The target was a TadE-like protein from Frankiaceae.

Target sequence: MLLVVIQFALWAHASHVAASAARGGADAARVYGAAPTAGDDAARLILAQLGGTVLTGTGVQLDRRPETVTVTVTGNAVSLLPGISLPVTGHATGTLERPTP

Starting binder sequence: NIEAIKILAKAVDSLKQSKDKELVKEDGEIFKGAAEFLIKMLKSSGDDSDEVKEEIEMLESILKDIEELIKAAN

The two are predicted to dock like this:
């Protein structure tokens, strides 16, 4: 019982960390003049700060379109139960920033 | 059981680092609910062992940290 309750909390947190990292990546990547790596770097910083305890095997994918950027963060929630894989994914899309007049 | 509680404690400590206030508030509430439920369950079990007492103490400490974290995010 105790393990199941803690596992649920950690799984939910891992899912939310992935979503937060995706949002941070999209926020960074959408900025006018941002370096090509800005979205990946921001997402991975958030994963390093928050995800080291709850996520493994993380990946960050950026999809740049003419007016938007979408960041996808993937990983596996840490499992307290042997042999169980708990994949999680976070997505965020940002509108590419335009210079103001 | 002690190891799982330690992992929960580390997750709460990591959450203190977040600048995403909605994440902190939402997951702080999830961790709070889990800790409160586990403390209630362990206290009602009738188990008086030193191990269960330590588990309760660890969870109560985590709960205090969570409550402070949620307060700071508001």
């Amino acid at each position: 019982m105790l393990l199941v309750v803690i596992q649920f909390a950690l799984w939910a947190h891992a899912s939310h960390v992935a979503a937060s990292a995706a949002r941070g990546g999209a926020d960074a990547a959408r900025v006018y003049g941002a370096a090509p790596t800005a979205g990946d770097d921001a997402a991975r910083l958030i994963l390093a700060q928050l995800g080291g305890t709850v996520l493994t095997g993380t990946g960050v994918q950026l999809d740049r379109r003419p007016e938007t950027v979408t960041v996808t963060v993937t990983g596996n929630a840490v499992s307290l139960l042997p042999g169980i894989s708990l994949p999680v994914t976070g997505h965020a899309t940002g509108t590419l920033e335009r210079p103001t007049p | 059981n002690i190891e799982a509680i330690k992992i929960l404690a580390k997750a709460v400590d990591s959450l203190k680092q977040s600048k995403d206030k909605e994440l902190v508030k939402e997951d702080g509430e999830i961790f709070k609910g889990a800790a409160e439920f586990l403390i209630k369950m362990l206290k009602s079990s009738g188990d008086d062992s030193d191990e269960v007492k330590e588990e309760i103490e660890m969870l109560e400490s985590i709960l205090k940290d969570i409550e402070e974290l949620i307060k700071a995010a508001n």

All structures and binding effects here were computed rather than measured, and may be mistaken.

## Design 1: position 38

The first replacement was leucine 38 to isoleucine, in the binder's second helix. Leu38 rested against target Leu2, Val5 and Ile6. According to the prediction, the binder became no better or worse at holding the target. Ile38 kept all three partners, suggesting that this hydrophobic patch accepted either shape. The starting sequence remained the working design.

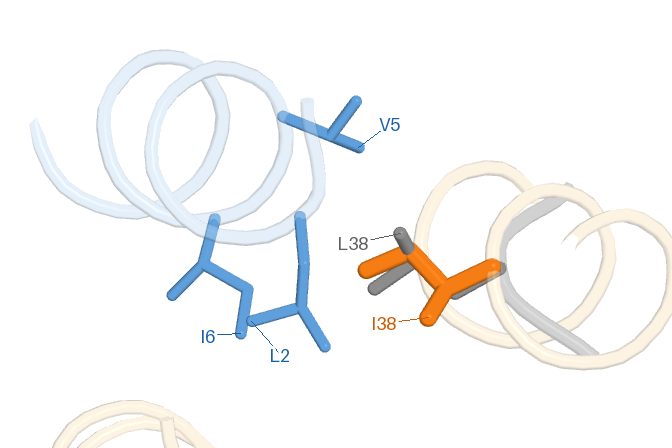
Leucine 38 to isoleucine beside target Leu2, Val5 and Ile6, with the old side chain gray, the new one orange and target residues blue. Dashes in these pictures mark polar contacts in a single prediction; the text goes by what most predictions agree on, which may be fewer bonds.

## Design 2: position 27

Aspartate 27 was changed to leucine. From the second helix, Asp27 hydrogen-bonded to and lay against target His13 and His16. With this replacement, predicted binding appeared greatly diminished, and no reliable bound arrangement emerged. Leucine's side chain cannot form hydrogen bonds, so the histidines probably lost an essential polar partner. Asp27 was retained.

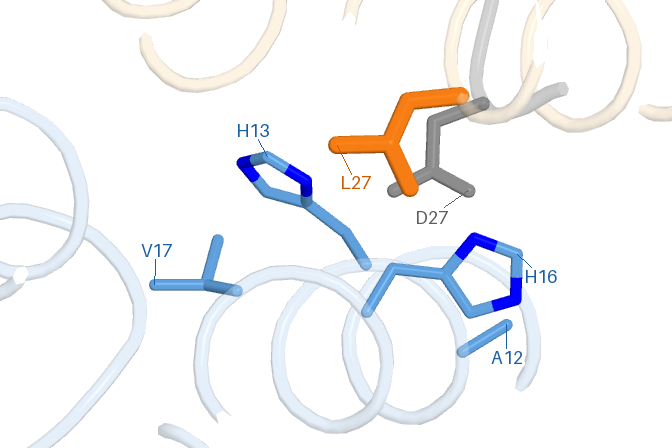
Aspartate 27 to leucine, with target Ala12, His13, His16 and Val17.

## Design 3: positions 1, 8, 18 and 20

This design combined asparagine 1 to glutamine, leucine 8 to glutamate, serine 18 to threonine and aspartate 20 to glycine. Asn1 touched target Leu2, and Leu8 grazed target Ile6 and Leu10. In the binder's loop, Ser18 met target Leu50, while Asp20 hydrogen-bonded to target Ser20 and formed a salt bridge with target Arg23.

Adding these replacements was expected to make binding much weaker. Gly20 made no lasting contact, while the other three kept their neighbors. The lost polar links or a new charge beside hydrophobic residues may have been responsible. None was kept.

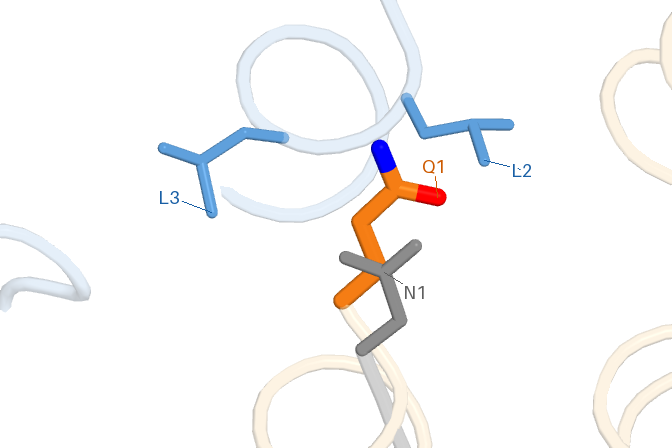
Asparagine 1 to glutamine, with target Leu2 and Leu3.

## Design 4: positions 5, 10, 23 and 31

The replacements were isoleucine 5 to valine, lysine 10 to phenylalanine, leucine 23 to asparagine and phenylalanine 31 to threonine. On the target, Ile5 touched Leu2, Lys10 brushed Thr53, Leu23 met His16, and Phe31 covered Ala9 and His13.

In terms of predicted binding, this was a large step backward from the working design. The binder could not be placed with confidence. Shrinking several hydrophobic side chains plausibly removed too much packing, though no single replacement could be blamed.

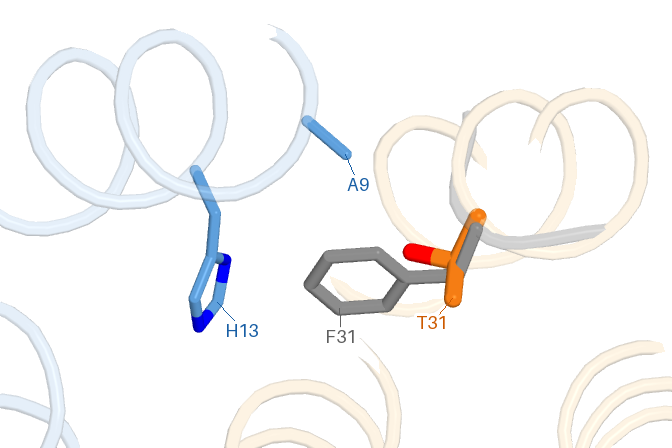
Phenylalanine 31 to threonine, laid onto the earlier design's pose, with target Ala9 and His13.

## Design 5: position 30

Isoleucine 30, which sat against target Ala9 from the second helix, was changed to tyrosine. On this prediction, the replacement would make binding weaker. Tyr30 reached target Phe8 and Ala12 as well as Ala9, so extra contact did not mean a better fit. The ring may have been too bulky where the helices approached closely, and Ile30 stayed.

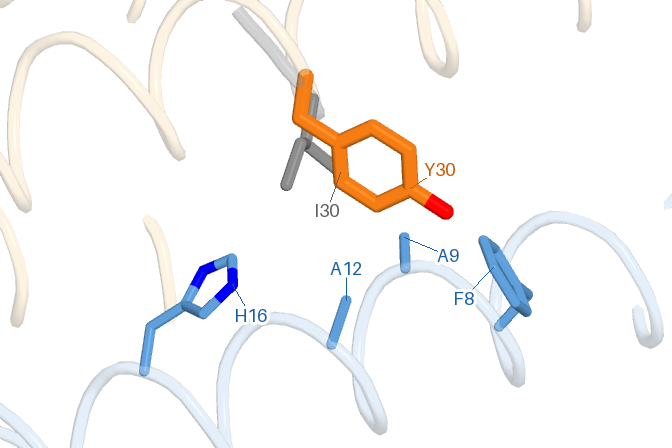
Isoleucine 30 to tyrosine, with target Phe8, Ala9, Ala12 and His16.

## Design 6: positions 11, 23, 37 and 41

This design made alanine 11 to methionine, leucine 23 to valine, phenylalanine 37 to methionine and methionine 41 to isoleucine. Ala11 lightly touched target Leu10, His13, Thr53 and Val54. Leu23 met target His16, Phe37 target Val5, and Met41 target Met1 and Leu2.

Where these replacements were made, computed affinity fell sharply. Met11 pressed on target Ala9 and Leu10, and Met37 kept Val5, but Val23 hardly reached His16 and Ile41 lost Leu2. Binder Ile7 also shifted from target Leu10 to Leu80. Crowding at position 11 and shorter reach elsewhere may both have hurt. The set was dropped.

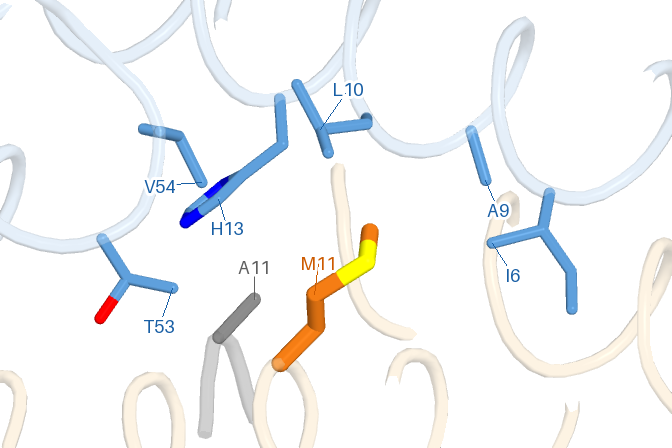
Alanine 11 to methionine, with target Ile6, Ala9, Leu10, His13, Thr53 and Val54.

## Design 7: positions 8 and 14

Leucine 8 to isoleucine and serine 14 to aspartate were made in the first helix. Leu8 only skimmed target Ile6 and Leu10, as Ser14 did target Gln49, Leu50 and Thr53.

According to the prediction, the pair made the binder better at holding the target. Ile8 settled against Ile6, while Asp14 lay on Leu50 and hydrogen-bonded to Thr53. Binder Lys10 and Leu15 gained contact with target Thr53 and His13, respectively, although binder Asn1 and Ile5 lost their packing on target Leu2. The helix probably sat more snugly, through either replacement or both. This became the working design.

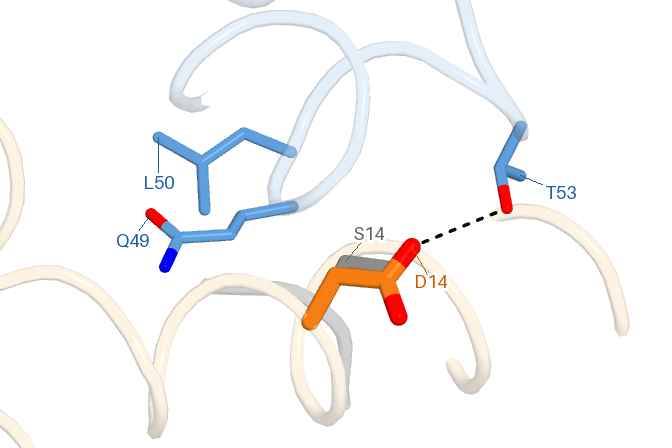
Serine 14 to aspartate, with target Gln49, Leu50 and Thr53.

## Design 8: positions 7 and 26

Isoleucine 7 to threonine was paired with glutamate 26 to arginine. Ile7 lay against target Leu10, and Glu26 against target His16. In their presence, modelled binding appeared unaffected. Thr7 kept its contact. Arg26 added a hydrogen bond to His16 but brought positive charge near target Arg23, effects that may have offset each other. Neither was adopted here.

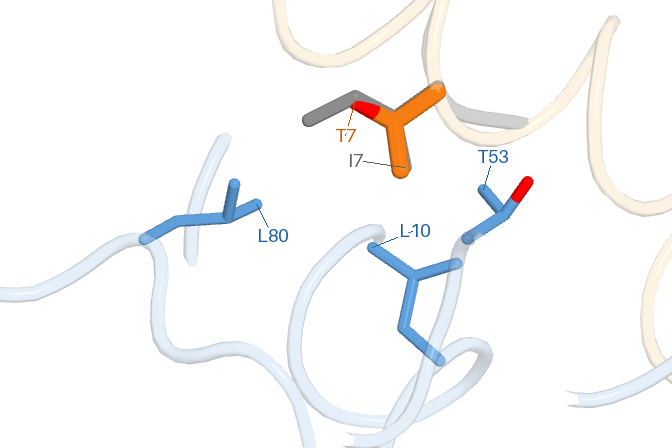
Isoleucine 7 to threonine, with target Leu10, Thr53 and Leu80.

## Design 9: position 31

Phenylalanine 31, whose ring covered target Ala9 and His13, was changed to leucine. Adding this replacement was predicted to make binding far weaker. Leu31 had no stable hold on the target. Binder Ala4 and Ile8 also came away from target Ile6, and Asp14 lost its hydrogen bond to target Thr53. The ring apparently filled space that leucine could not, helping to seat the first helix too. Phe31 stayed.

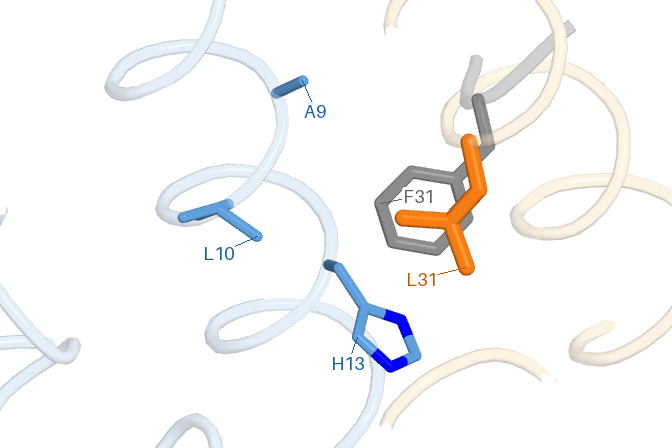
Phenylalanine 31 to leucine, with target Ala9, Leu10 and His13.

## Design 10: position 7

Isoleucine 7 to threonine was made alone, at the contact with target Leu10. For predicted binding, it was neither a gain nor a loss relative to the working design. Thr7 still met Leu10, probably because its branched shape and methyl group preserved enough packing. It was not kept.

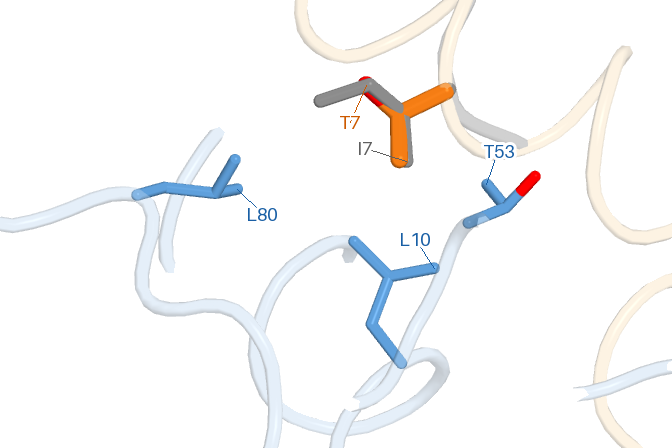
Isoleucine 7 to threonine, beside target Leu10, Thr53 and Leu80.

## Design 11: position 1

Asparagine 1 was changed to serine at the binder's N terminus, where it now only brushed target Leu2 and Leu3. On this prediction, the replacement would make binding stronger. Ser1 had no persistent target partner, so the contacts did not explain the gain. Serine often caps the start of a helix well, which was one possible cause. Ser1 joined the working design.

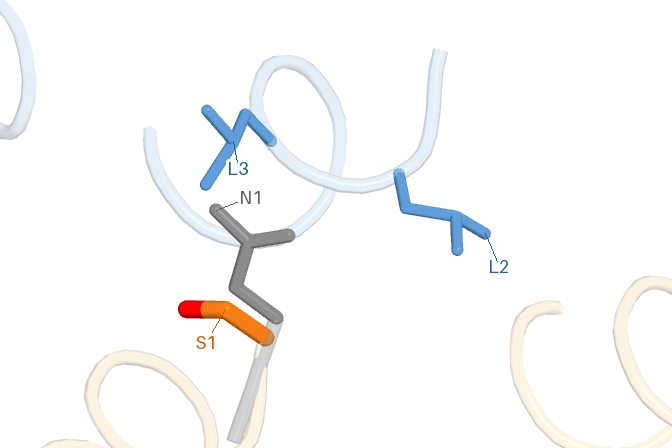
Asparagine 1 to serine, with target Leu2 and Leu3.

## Design 12: position 51

Glutamate 51, in the third helix and out of regular contact with the target, was changed to arginine. With this replacement, predicted affinity was preserved. Arg51 also stayed clear of the target, which likely explained why reversing the charge mattered little. The working design was unchanged.

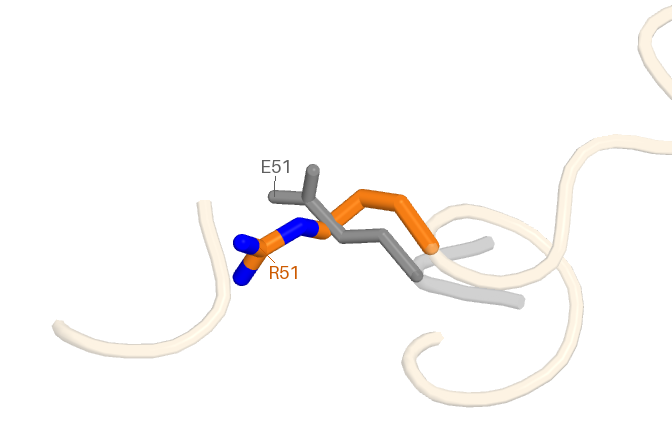
Glutamate 51 to arginine, with no target residue close enough to draw.

## Design 13: position 20

Aspartate 20 was changed to asparagine, at the loop's hydrogen bond to target Ser20 and salt bridge with target Arg23. According to the prediction, the binder held the target about as well as before. Asn20 kept the hydrogen bond without the salt bridge, suggesting that the charge was dispensable. Asp20 remained.

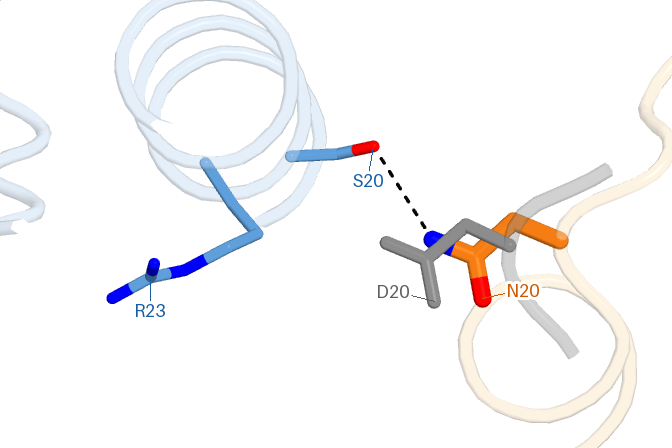
Aspartate 20 to asparagine, with target Ser20 and Arg23.

## Design 14: positions 3 and 26

Glutamate 3 to histidine accompanied glutamate 26 to arginine. Glu3 had no regular target partner, and Glu26 leaned on target His16. With both present, computed binding appeared unaffected. His3 stayed off the interface, and Arg26 again hydrogen-bonded to His16, a bond that seemed to add little. The pair was set aside.

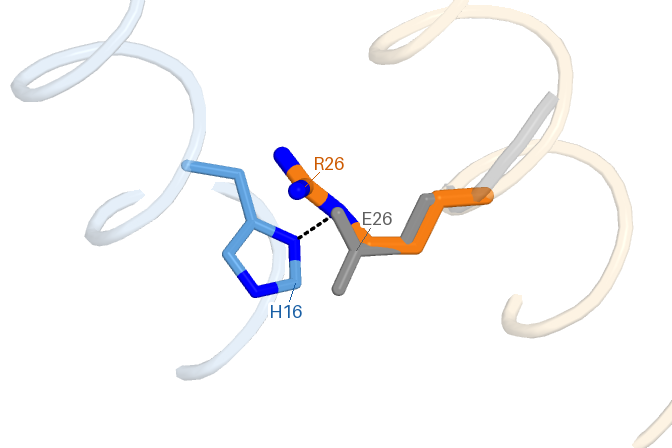
Glutamate 26 to arginine, with target His16.

## Design 15: positions 15, 26, 37 and 38

The replacements were leucine 15 to tyrosine, glutamate 26 to asparagine, phenylalanine 37 to leucine and leucine 38 to tryptophan. On the target, Leu15 touched His13, Glu26 touched His16, Phe37 touched Val5, and Leu38 touched Leu2, Val5 and Ile6.

Adding all four was expected to make binding much weaker, and the modelled complex was unreliable. Large rings at positions 15 and 38 may have overfilled spaces suited to leucine, but their effects were not isolated. All were discarded.

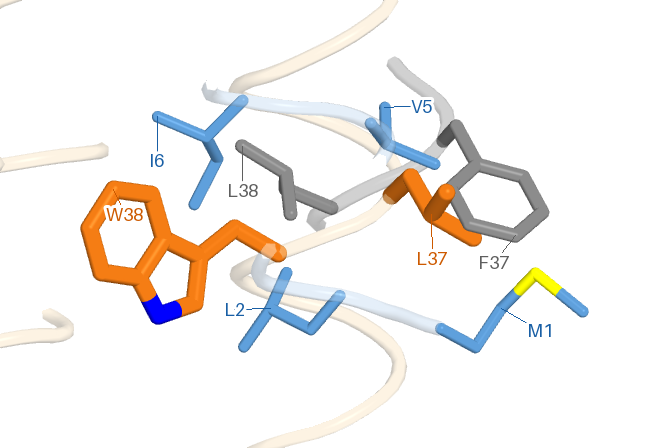
Leucine 38 to tryptophan and phenylalanine 37 to leucine, with target Met1, Leu2, Val5 and Ile6.

## Design 16: position 7

Isoleucine 7 to threonine was made in the working design carrying Ser1, where Ile7 touched target Thr53 as well as Leu10. In terms of predicted binding, it brought neither gain nor loss. Thr7 kept only Leu10, implying that the Thr53 contact contributed little. Ile7 was retained.

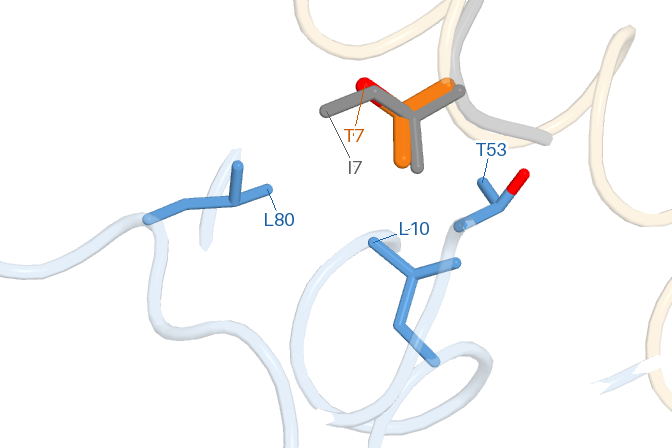
Isoleucine 7 to threonine, near target Leu10, Thr53 and Leu80.

## Design 17: positions 11 and 30

Alanine 11 to glycine was combined with isoleucine 30 to phenylalanine. Ala11 grazed target His13 and Val54, and Ile30 rested on target Ala9. On this prediction, the pair would make binding far weaker. No dependable docked position was found. Glycine may have loosened the first helix, while phenylalanine may have crowded the site, as suspected for tyrosine. Neither was kept.

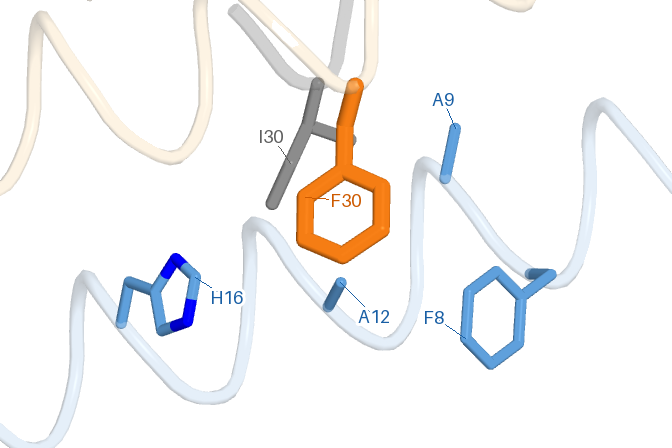
Isoleucine 30 to phenylalanine, with target Phe8, Ala9, Ala12 and His16.

## Design 18: positions 10 and 15

This design made lysine 10 to histidine and leucine 15 to phenylalanine. Lys10 lay against target Thr53, and Leu15 against target His13. Where both were made, predicted affinity declined. The new residues kept those partners, and binder Leu23 and Phe31 even gained target Val17 and Leu10, respectively. The contacts therefore did not account for the loss, and the pair was dropped.

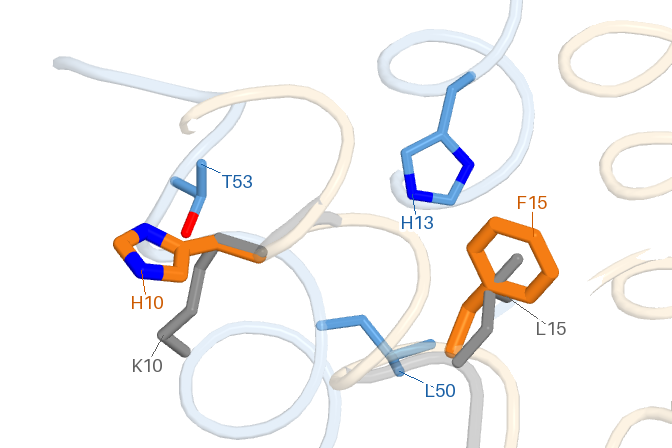
Leucine 15 to phenylalanine and lysine 10 to histidine, with target His13, Leu50 and Thr53.

## Design 19: positions 16, 26, 37 and 69

The replacements were lysine 16 to alanine, glutamate 26 to arginine, phenylalanine 37 to arginine and leucine 69 to methionine. Glu26 touched target His16 and Phe37 touched target Val5, while Lys16 and Leu69 had no consistent target contact.

According to the prediction, this set made the binder better at holding the target. Arg26 hydrogen-bonded to His16 despite the nearby positive charge of target Arg23. Arg37 still lay on Val5, probably through the hydrocarbon part of its side chain. Ala16 and Met69 remained off the interface. Designs with Arg26 had earlier shown no gain, and no single replacement could be credited. All four were kept.

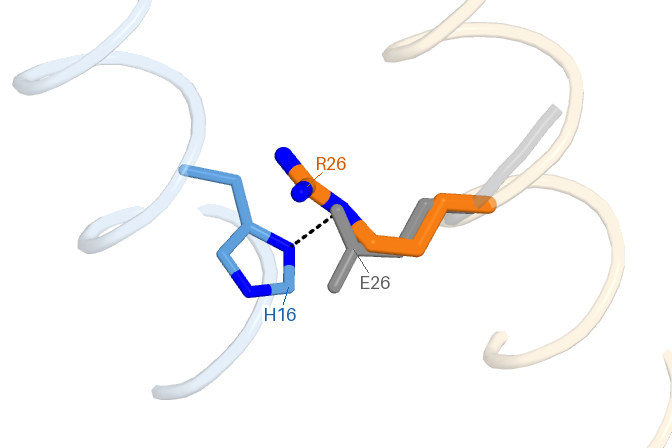
Glutamate 26 to arginine, beside target His16.

## The resulting binder

Design 19 was the best overall, with a confidently modelled interface and far better predicted binding than the start. It carried Ser1, Ile8, Asp14, Ala16, Arg26, Arg37 and Met69.

Final sequence: SIEAIKIIAKAVDDLAQSKDKELVKRDGEIFKGAAERLIKMLKSSGDDSDEVKEEIEMLESILKDIEEMIKAAN

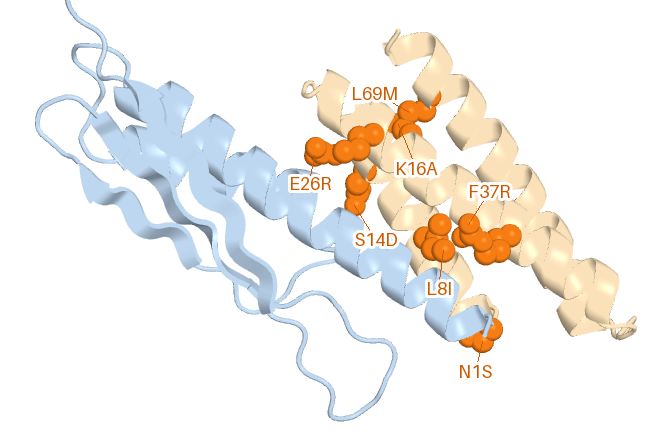
The final complex, with the target pale blue, the binder pale orange and side chains differing from the start as orange spheres.

## What the predictions favored

The predictions favored a binder whose first two helices gripped the target around His13 and His16. The clearest needs were hydrogen-bonding Asp27 facing those histidines and the broad ring of Phe31 over target Ala9 and His13. Leucine at either position was very costly.

Medium-sized aliphatic side chains suited the surrounding surface: Ile30 on target Ala9, and leucine or isoleucine at binder position 38 on target Leu2, Val5 and Ile6. Ile8 on target Ile6 and Asp14 bonding to target Thr53 were favored as a pair, and serine was preferred to asparagine at the binder's N terminus. The edges were more forgiving, accepting threonine at binder position 7, asparagine at 20, and arginine at 26 and 37.

The predictions argued against an aromatic ring at binder position 30. Less certainly, since other replacements accompanied them, they discouraged rings at 15, tryptophan at 38, glycine at 20, and moving away from Ala11 or Leu23.